# A nanobody against a Microbacteriaceae Fe-S oxidoreductase

We begin with a nanobody of 123 residues that sits against a helix and a neighbouring strand of an Fe-S oxidoreductase from Microbacteriaceae. Every structure and outcome you will hear about is computed, and none is measured.

Here is the target: MQLGTRWAAGAEPPARLTPEFIAQLRAVEADLPPDEEGIAQWTLTWLDGRPVAELDTGVIVTLDHTGGVVVRHDDEDEFG

And here is the starting binder: QVQLQESGGGLVQPGGSLRLSCAASGFTSKGTVLNWVRQAPGEGREWVSGILAGSGETYYADSVKGRFTIARDNVKNTLYLLMDSLKSDDTAVYYCARQVADASAGAPSETSWGQGTQVTVSS

In silico complex, binder last:
């Protein structure tokens, strides 16, 4: 069972997201390469009431401990 | 090198207006959100408004919607916050912040902050 909501980059995001969060999603989408526009998918999950949006490219938009919106990328595994 | 410097704060009576400015230099617009964030005494930071540097699309917190206007002058590289119908709850230090998301490069995003400008709304 999927725990999150999915939508295409550029499409209207779920209604429960704040304008600050949506602005950051749009900024990430604006920086996508042309071959990802409209194809890449966001997946929204909720962690302790905080939204976590991950794009198929590995970009993550979420909140820090102060409630500010932050962008990060998935970490890669390291060889020792 | 990104430099952000706020100005235009001051003391104003309830119902008054102010225009904040943020002089920005050495920045690019690609993948950038320009933001106003405020912090009241003894409280956490509260996001106020944002504008996409590329498209010019604007966003507002519900607490300021209809009263504040964010704008950017691309010729002067200046971010503005026009504040009308000010209330005592708007009293805070206001910061401009530049957030860059480089989704295509895989690099971590960067946030640059100004030094802040004090807005005090008191009767």
């Amino acid at each position: 069972m999927q725990l999150g909501t999915r939508w295409a980059a550029g499409a209207e995001p779920p209604a429960r997201l704040t304008p600050e969060f949506i602005a950051q999603l749009r900024a990430v989408e604006a920086d996508l390469p042309p071959d990802e526009e409209g194809i890449a998918q966001w997946t929204l999950t909720w962690l302790d009431g905080r939204p976590v949006a991950e794009l198929d490219t590995g970009v993550i938009v979420t909140l820090d401990h102060t409630g500010g919106v932050v962008v990060r990328h998935d970490d890669e595994d390291e060889f020792g | 090198q990104v430099q952000l410097q706020e100005s235009g704060g001051g003391l104003v009576q309830p119902g008054g207006s102010l225009r904040l400015s943020c002089a920005a230099s050495g920045f690019t617009s690609k993948g950038t959100v320009l933001n106003w964030v405020r912090q009241a005494p003894g409280e956490g930071r509260e996001w106020v408004s944002g504008i996409l540097a590329g498209s010019g699309e604007t966003y507002y917190a519900d607490s300021v919607k209809g009263r504040f206007t964010i704008a950017r002058d691309n010729v002067k590289n200046t971010l503005y916050l026009l504040m009308d119908s000010l209330k005592s709850d708007d009293t805070a230090v206001y910061y401009c912040a530049r957030q860059v998301a480089d989704a295509s490069a895989g690099a971590p995003s960067e946030t640059s902050w100004g030094q802040g400008t004090q807005v005090t709304v008191s009767s």

Numbering is sequential along each chain, with no antibody scheme. The binder's framework residue W47 rests on target P19 and E20, at one end of the helix. CDR2 and CDR1 cover the following turns, out to target D31, while CDR3 spans the helix and the strand carrying target V69 and V71. Each mutant is made from the best design so far, the incumbent, and compared with it.

## CDR3 and the target strand

The first edit is S109->D. This CDR3 serine lies against target V71 and hydrogen-bonds to its backbone. The mutant scores below the incumbent, and it has no reliable pose. A plausible reading is that a carboxylate is costly to strip of water beside a valine.

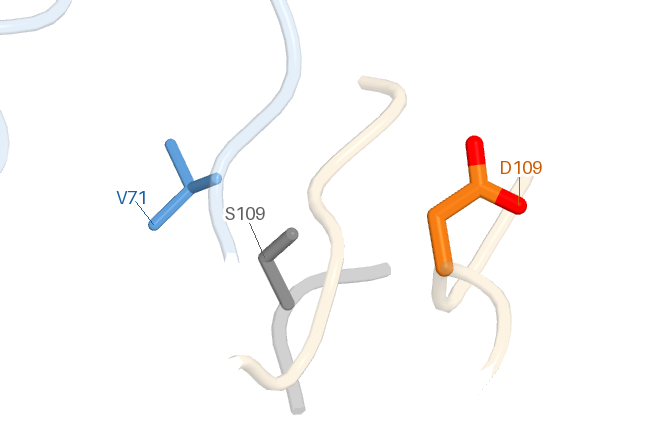
S109->D beside target V71, overlaid on the incumbent's pose, with the old side chain gray, the new one orange and target residues blue. Here and below, any dashes link polar atoms that lie close in one sampled model; a bond that most other predictions lack is treated as absent in the text.

Next comes Q99->V. The binder's glutamine leans on target Q24 and hydrogen-bonds both to that residue and to the backbone of target V69. The calculation disfavors the edit and cannot place the binder with confidence. Valine's side chain makes no hydrogen bonds, so a bridge between helix and strand is probably lost.

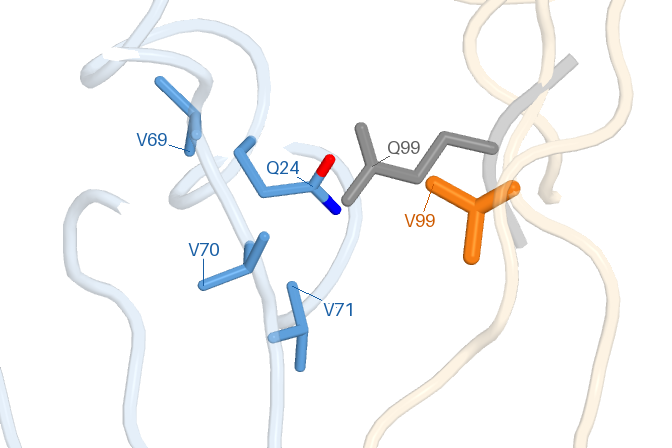
Q99->V on the incumbent's pose, with target Q24, V69, V70 and V71.

With S109->M, we return to the serine on target V71 and offer a long, nonpolar side chain. This mutant scores below the incumbent, with its placement uncertain. Since aspartate and methionine differ so much in chemistry, their common problem may be size.

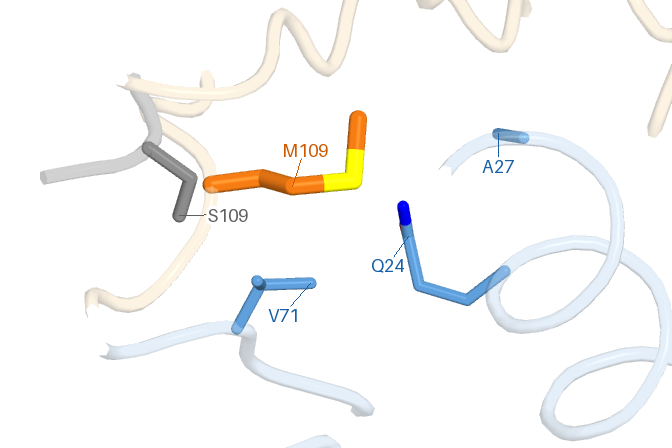
S109->M on the incumbent's pose, near target Q24, A27 and V71.

Now take three edits together: K30->P, G56->D and Q99->E. Binder K30 rests on target D31, G56 has no lasting partner, and Q99 links target Q24 and V69. The combination is disfavored, and no dependable pose emerges. Glutamate keeps glutamine's shape but, like valine, lacks its hydrogen-bond donor. That could explain it, although the other edits might also distort their loops.

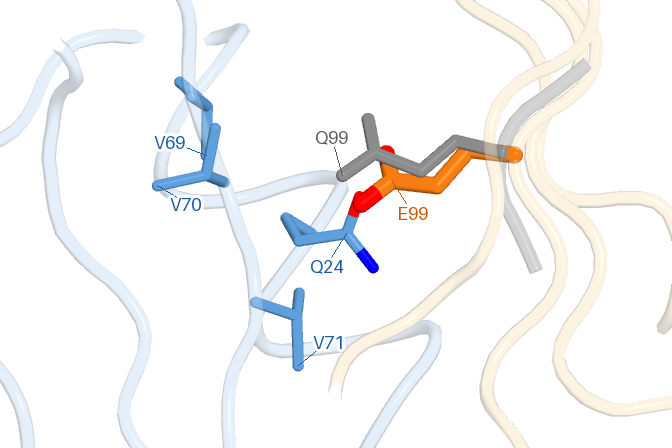
Q99->E on the incumbent's pose, with target Q24 and V69 to V71.

## CDR2 and the start of the helix

What about Y59->K? This CDR2 tyrosine spreads over target P19, I22 and A23. The lysine mutant scores below the incumbent, and its contacts cannot be read reliably. That patch is nonpolar and presumably suits a flat ring better than a flexible, charged chain.

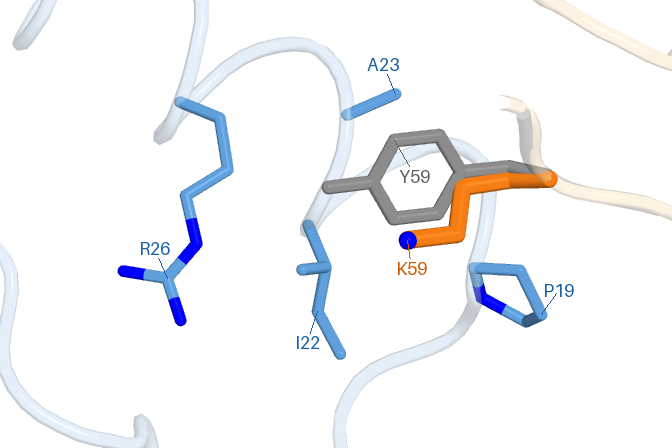
Y59->K on the incumbent's pose, facing target P19, I22, A23 and R26.

The next mutant combines Y59->A, A101->R and D102->I. Besides the tyrosine on the helix, it changes binder A101, which touches target V71, and D102, which lies near target D31. It is disfavored by the calculation and has no trustworthy pose. Losing the ring or crowding position 101 could each be responsible. Our incumbent is still the starting design.

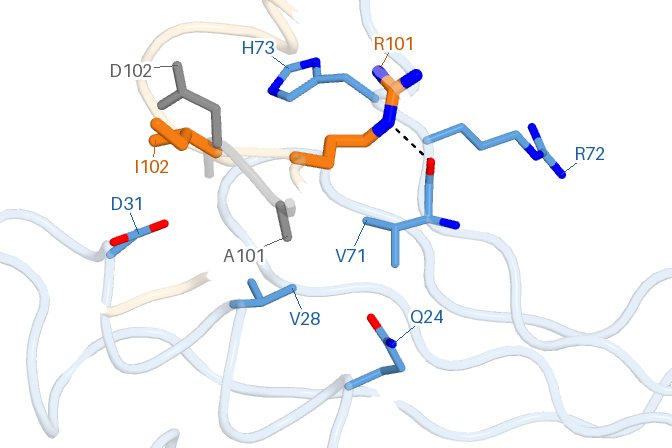
A101->R and D102->I among target Q24, V28, D31 and V71 to H73.

## The loops around target D31

Here is D102->Y on its own. The binder's aspartate holds a negative charge close to that of target D31. This mutant scores above the incumbent and takes its place. The tyrosine only grazes target V28, D31, V59 and H73, but its neighbour A103 gains a contact with target L32 and a backbone hydrogen bond to target T57. The likely benefit is relief of repulsion, which lets the loop settle.

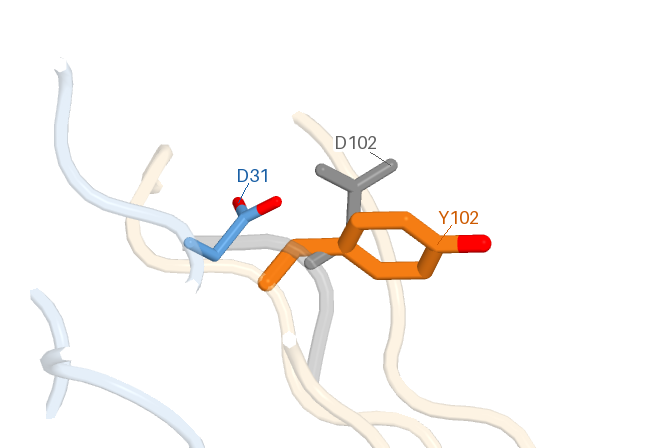
D102->Y next to target D31.

With Y102 carried forward, we try G31->W, V33->D and A105->E. Binder G31 skims target A27 and D31, V33 sits on target A23, and the backbone of A105 hydrogen-bonds to target H73. The result scores far below the incumbent, without a credible pose. Bulk against the helix, a charge on a nonpolar contact and a new acid in CDR3 are all possible causes.

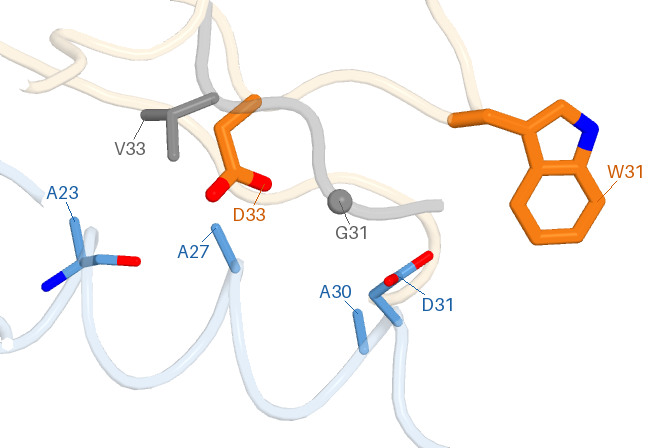
G31->W and V33->D on the incumbent's pose, along target A23, A27, A30 and D31.

G31->L changes only that CDR1 glycine, with its light touch on target A27 and D31. The calculation strongly disfavors it, leaving the binder's position unresolved. So a single edit here can do great harm. Leucine may be too bulky for the gap, or the loop may need a backbone shape that leucine adopts poorly.

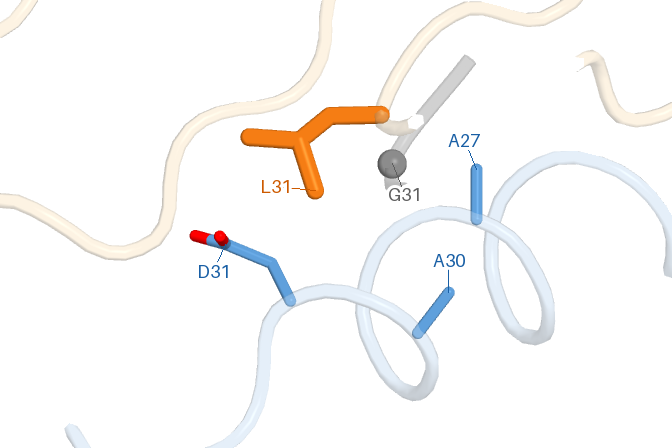
G31->L beside target A27, A30 and D31.

## CDR3 near target H73

Consider A101->L, Y102->N and G106->K. Binder A101 meets target V71, Y102 has its glancing contacts around target D31, and G106 brushes target H73. This mutant scores far below the incumbent, and we get no firm picture of its interface. Crowding at position 101 is again a candidate, but we cannot separate it from losing the ring or the flexible glycine.

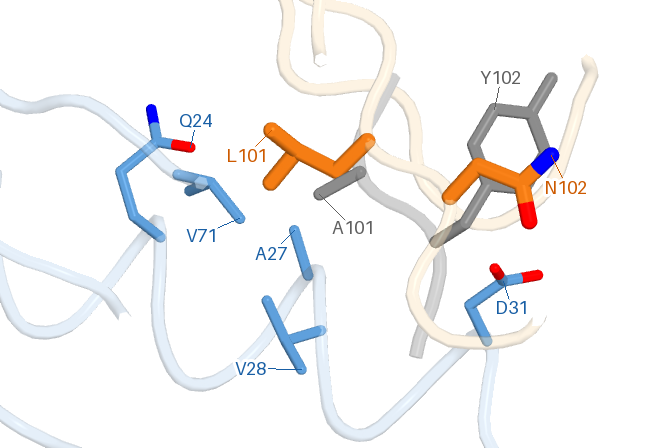
A101->L and Y102->N with target Q24, A27, V28, D31 and V71.

Further along the loop, P108->T replaces a proline that just reaches target H73. The edit is favored, and T108 joins Y102 in the incumbent. Threonine touches target H73 just as lightly, and binder A107 actually loses its backbone hydrogen bond to that histidine. The contacts do not explain this gain.

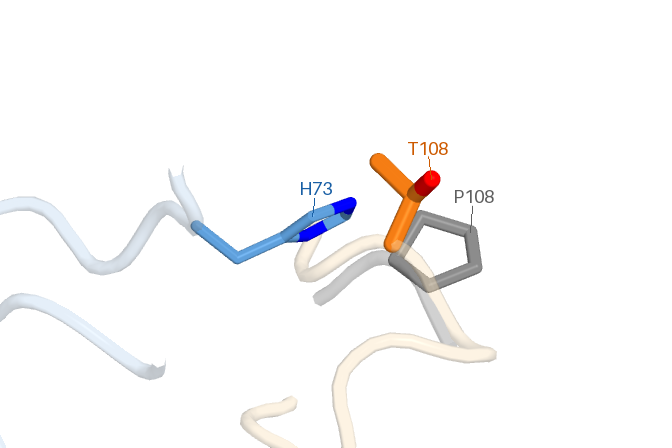
P108->T beside target H73.

## The nonpolar patches on helix and strand

Back in CDR2, Y59->R replaces the ring that covers target P19, I22 and A23. The mutant is strongly disfavored and finds no convincing pose. Together with the lysine result, this suggests that a long, positive side chain is a poor substitute on this patch, perhaps partly because target R26 is nearby.

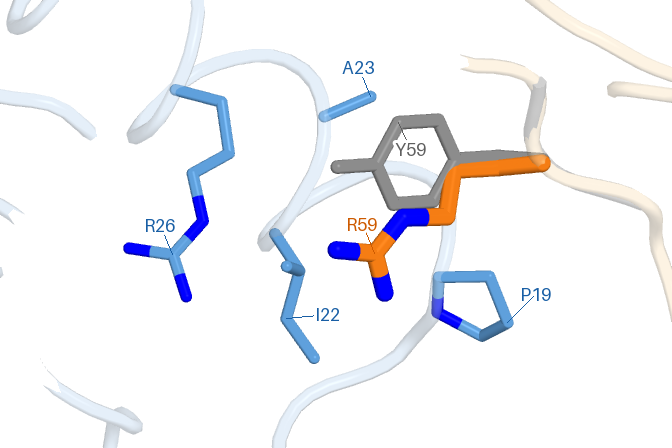
Y59->R on the incumbent's pose, facing target P19, I22, A23 and R26.

Now we have A101->V, A105->D and S109->A. In this incumbent, binder A101 and S109 both lie against target V71, while A105 grazes target T57 and H73. The trio scores far below the incumbent, with no pose we can trust. Even valine may be too large at position 101, though the added charge or the missing hydroxyl could matter as much.

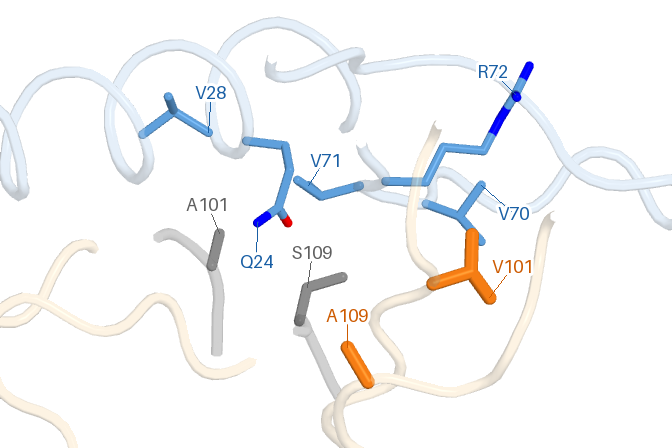
A101->V and S109->A on the incumbent's pose, with target Q24, V28 and V70 to R72.

Another combination is Y59->W, A101->E and A107->Q. The tyrosine covers target P19, I22 and A23, binder A101 contacts target V71, and A107 brushes target H73. The calculation strongly disfavors this mutant, and the pose shifts. The tryptophan keeps target P19 and A23 but trades I22 for R26. The glutamate leaves target V71 and merely skims D31, and the glutamine has no steady partner.

Elsewhere, binder K30 comes off target A30, V33 comes off target Q24, and A103 loses its backbone hydrogen bond to target D31. A charge at a nonpolar site could drive such a shift, but no edit is tested alone here.

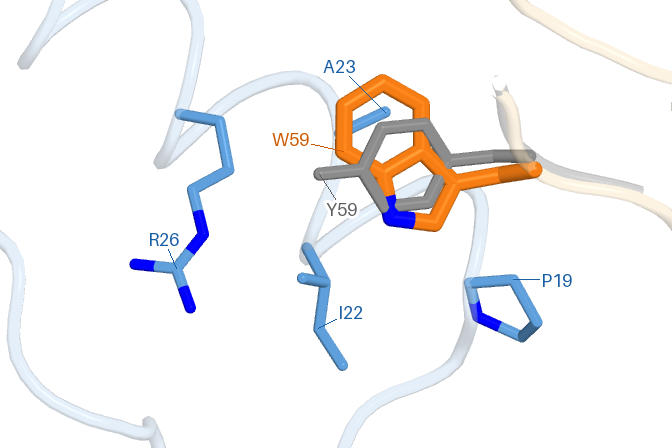
Y59->W against target P19, I22, A23 and R26.

## The far end of the helix

A103->S adds just a hydroxyl. The binder's alanine nestles against target D31 and L32, and its backbone hydrogen-bonds to target D31 and T57. The mutant scores below the incumbent. Yet serine keeps all those contacts and adds hydrogen bonds to target D31 and its backbone. The contacts alone do not account for this; perhaps the new bonds fail to repay the cost of taking the hydroxyl out of water.

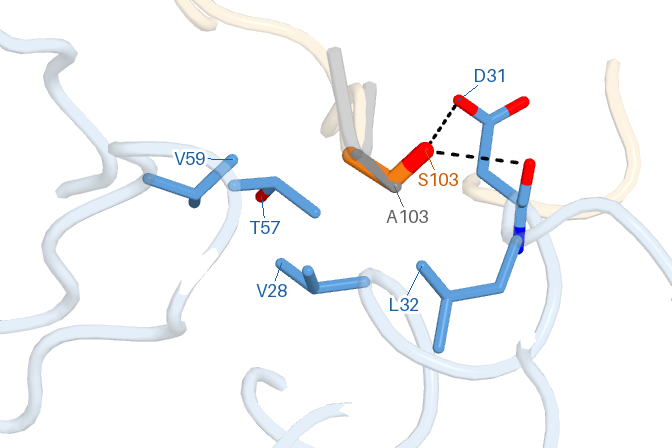
A103->S among target V28, D31, L32, T57 and V59.

Now take G31->N, S104->T and A105->G. All three original residues make only light contact: G31 with target A27 and D31, S104 with target D31 and V59, and A105 with target T57 and H73. This mutant is favored and becomes the incumbent.

Binder N31 rests on target A30 and D31, the backbone of T104 hydrogen-bonds to target H73, and G105 grazes that histidine, while V33 loses contact with target Q24. Asparagine is polar and tolerates glycine-like backbone shapes, which may be why it is accommodated where leucine is not. Still, the credit belongs to the three edits together.

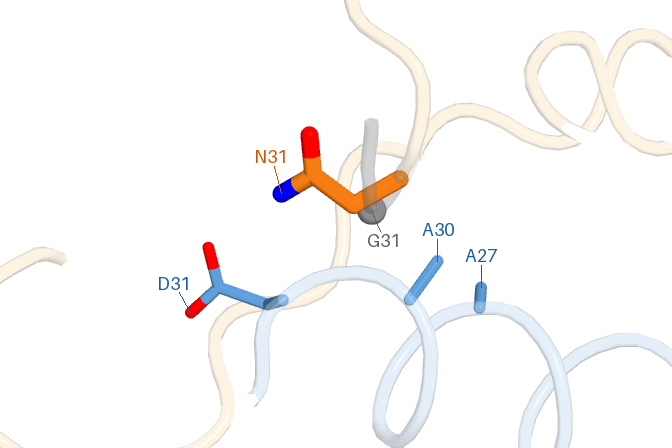
G31->N beside target A27, A30 and D31.

## The whole interface

That last mutant is the best of the series. It carries G31->N, D102->Y, S104->T, A105->G and P108->T, it scores far above the starting design, and its interface is predicted with confidence.

Here is its sequence: QVQLQESGGGLVQPGGSLRLSCAASGFTSKNTVLNWVRQAPGEGREWVSGILAGSGETYYADSVKGRFTIARDNVKNTLYLLMDSLKSDDTAVYYCARQVAYATGGATSETSWGQGTQVTVSS

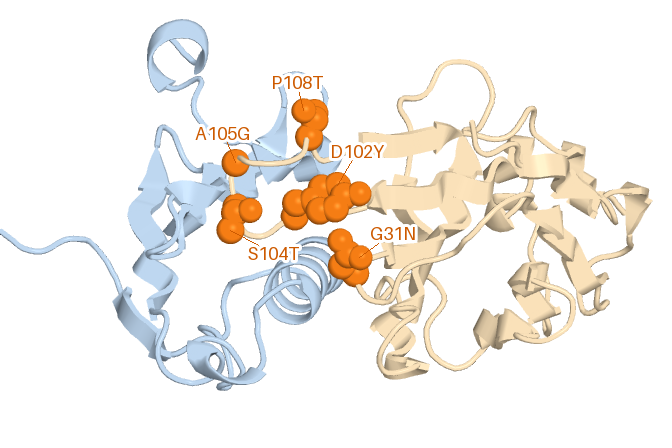
The final complex, with the target pale blue, the binder pale orange and side chains that differ from the start as orange spheres.

So what does this target want from a binder? Along the helix, the predictions favor nonpolar and aromatic cover: binder W47 on target P19 and E20, Y59 on target P19 and A23, V33 on target A23, and L52 on target R26 and A27. Between helix and strand, they favor a glutamine at binder position 99, hydrogen-bonding to target Q24 and the backbone of V69. Against target V71 they favor small residues, serine at 109 and alanine at 101, although the evidence for 101 comes only from combined edits.

Around target D31, the favored binder has a neutral tyrosine at 102 and an alanine at 103, with the CDR3 backbone supplying hydrogen bonds to target D31, T57 and H73. Threonine is preferred to proline at 108, and binder N31, T104 and G105 are favored as a set.

The predictions argue against an acid at binder position 102, a positive charge at 59, leucine at 31, larger side chains facing target V71, and loss of the amide at 99. They also favor leaving 103 as alanine, even though serine offers more hydrogen bonds.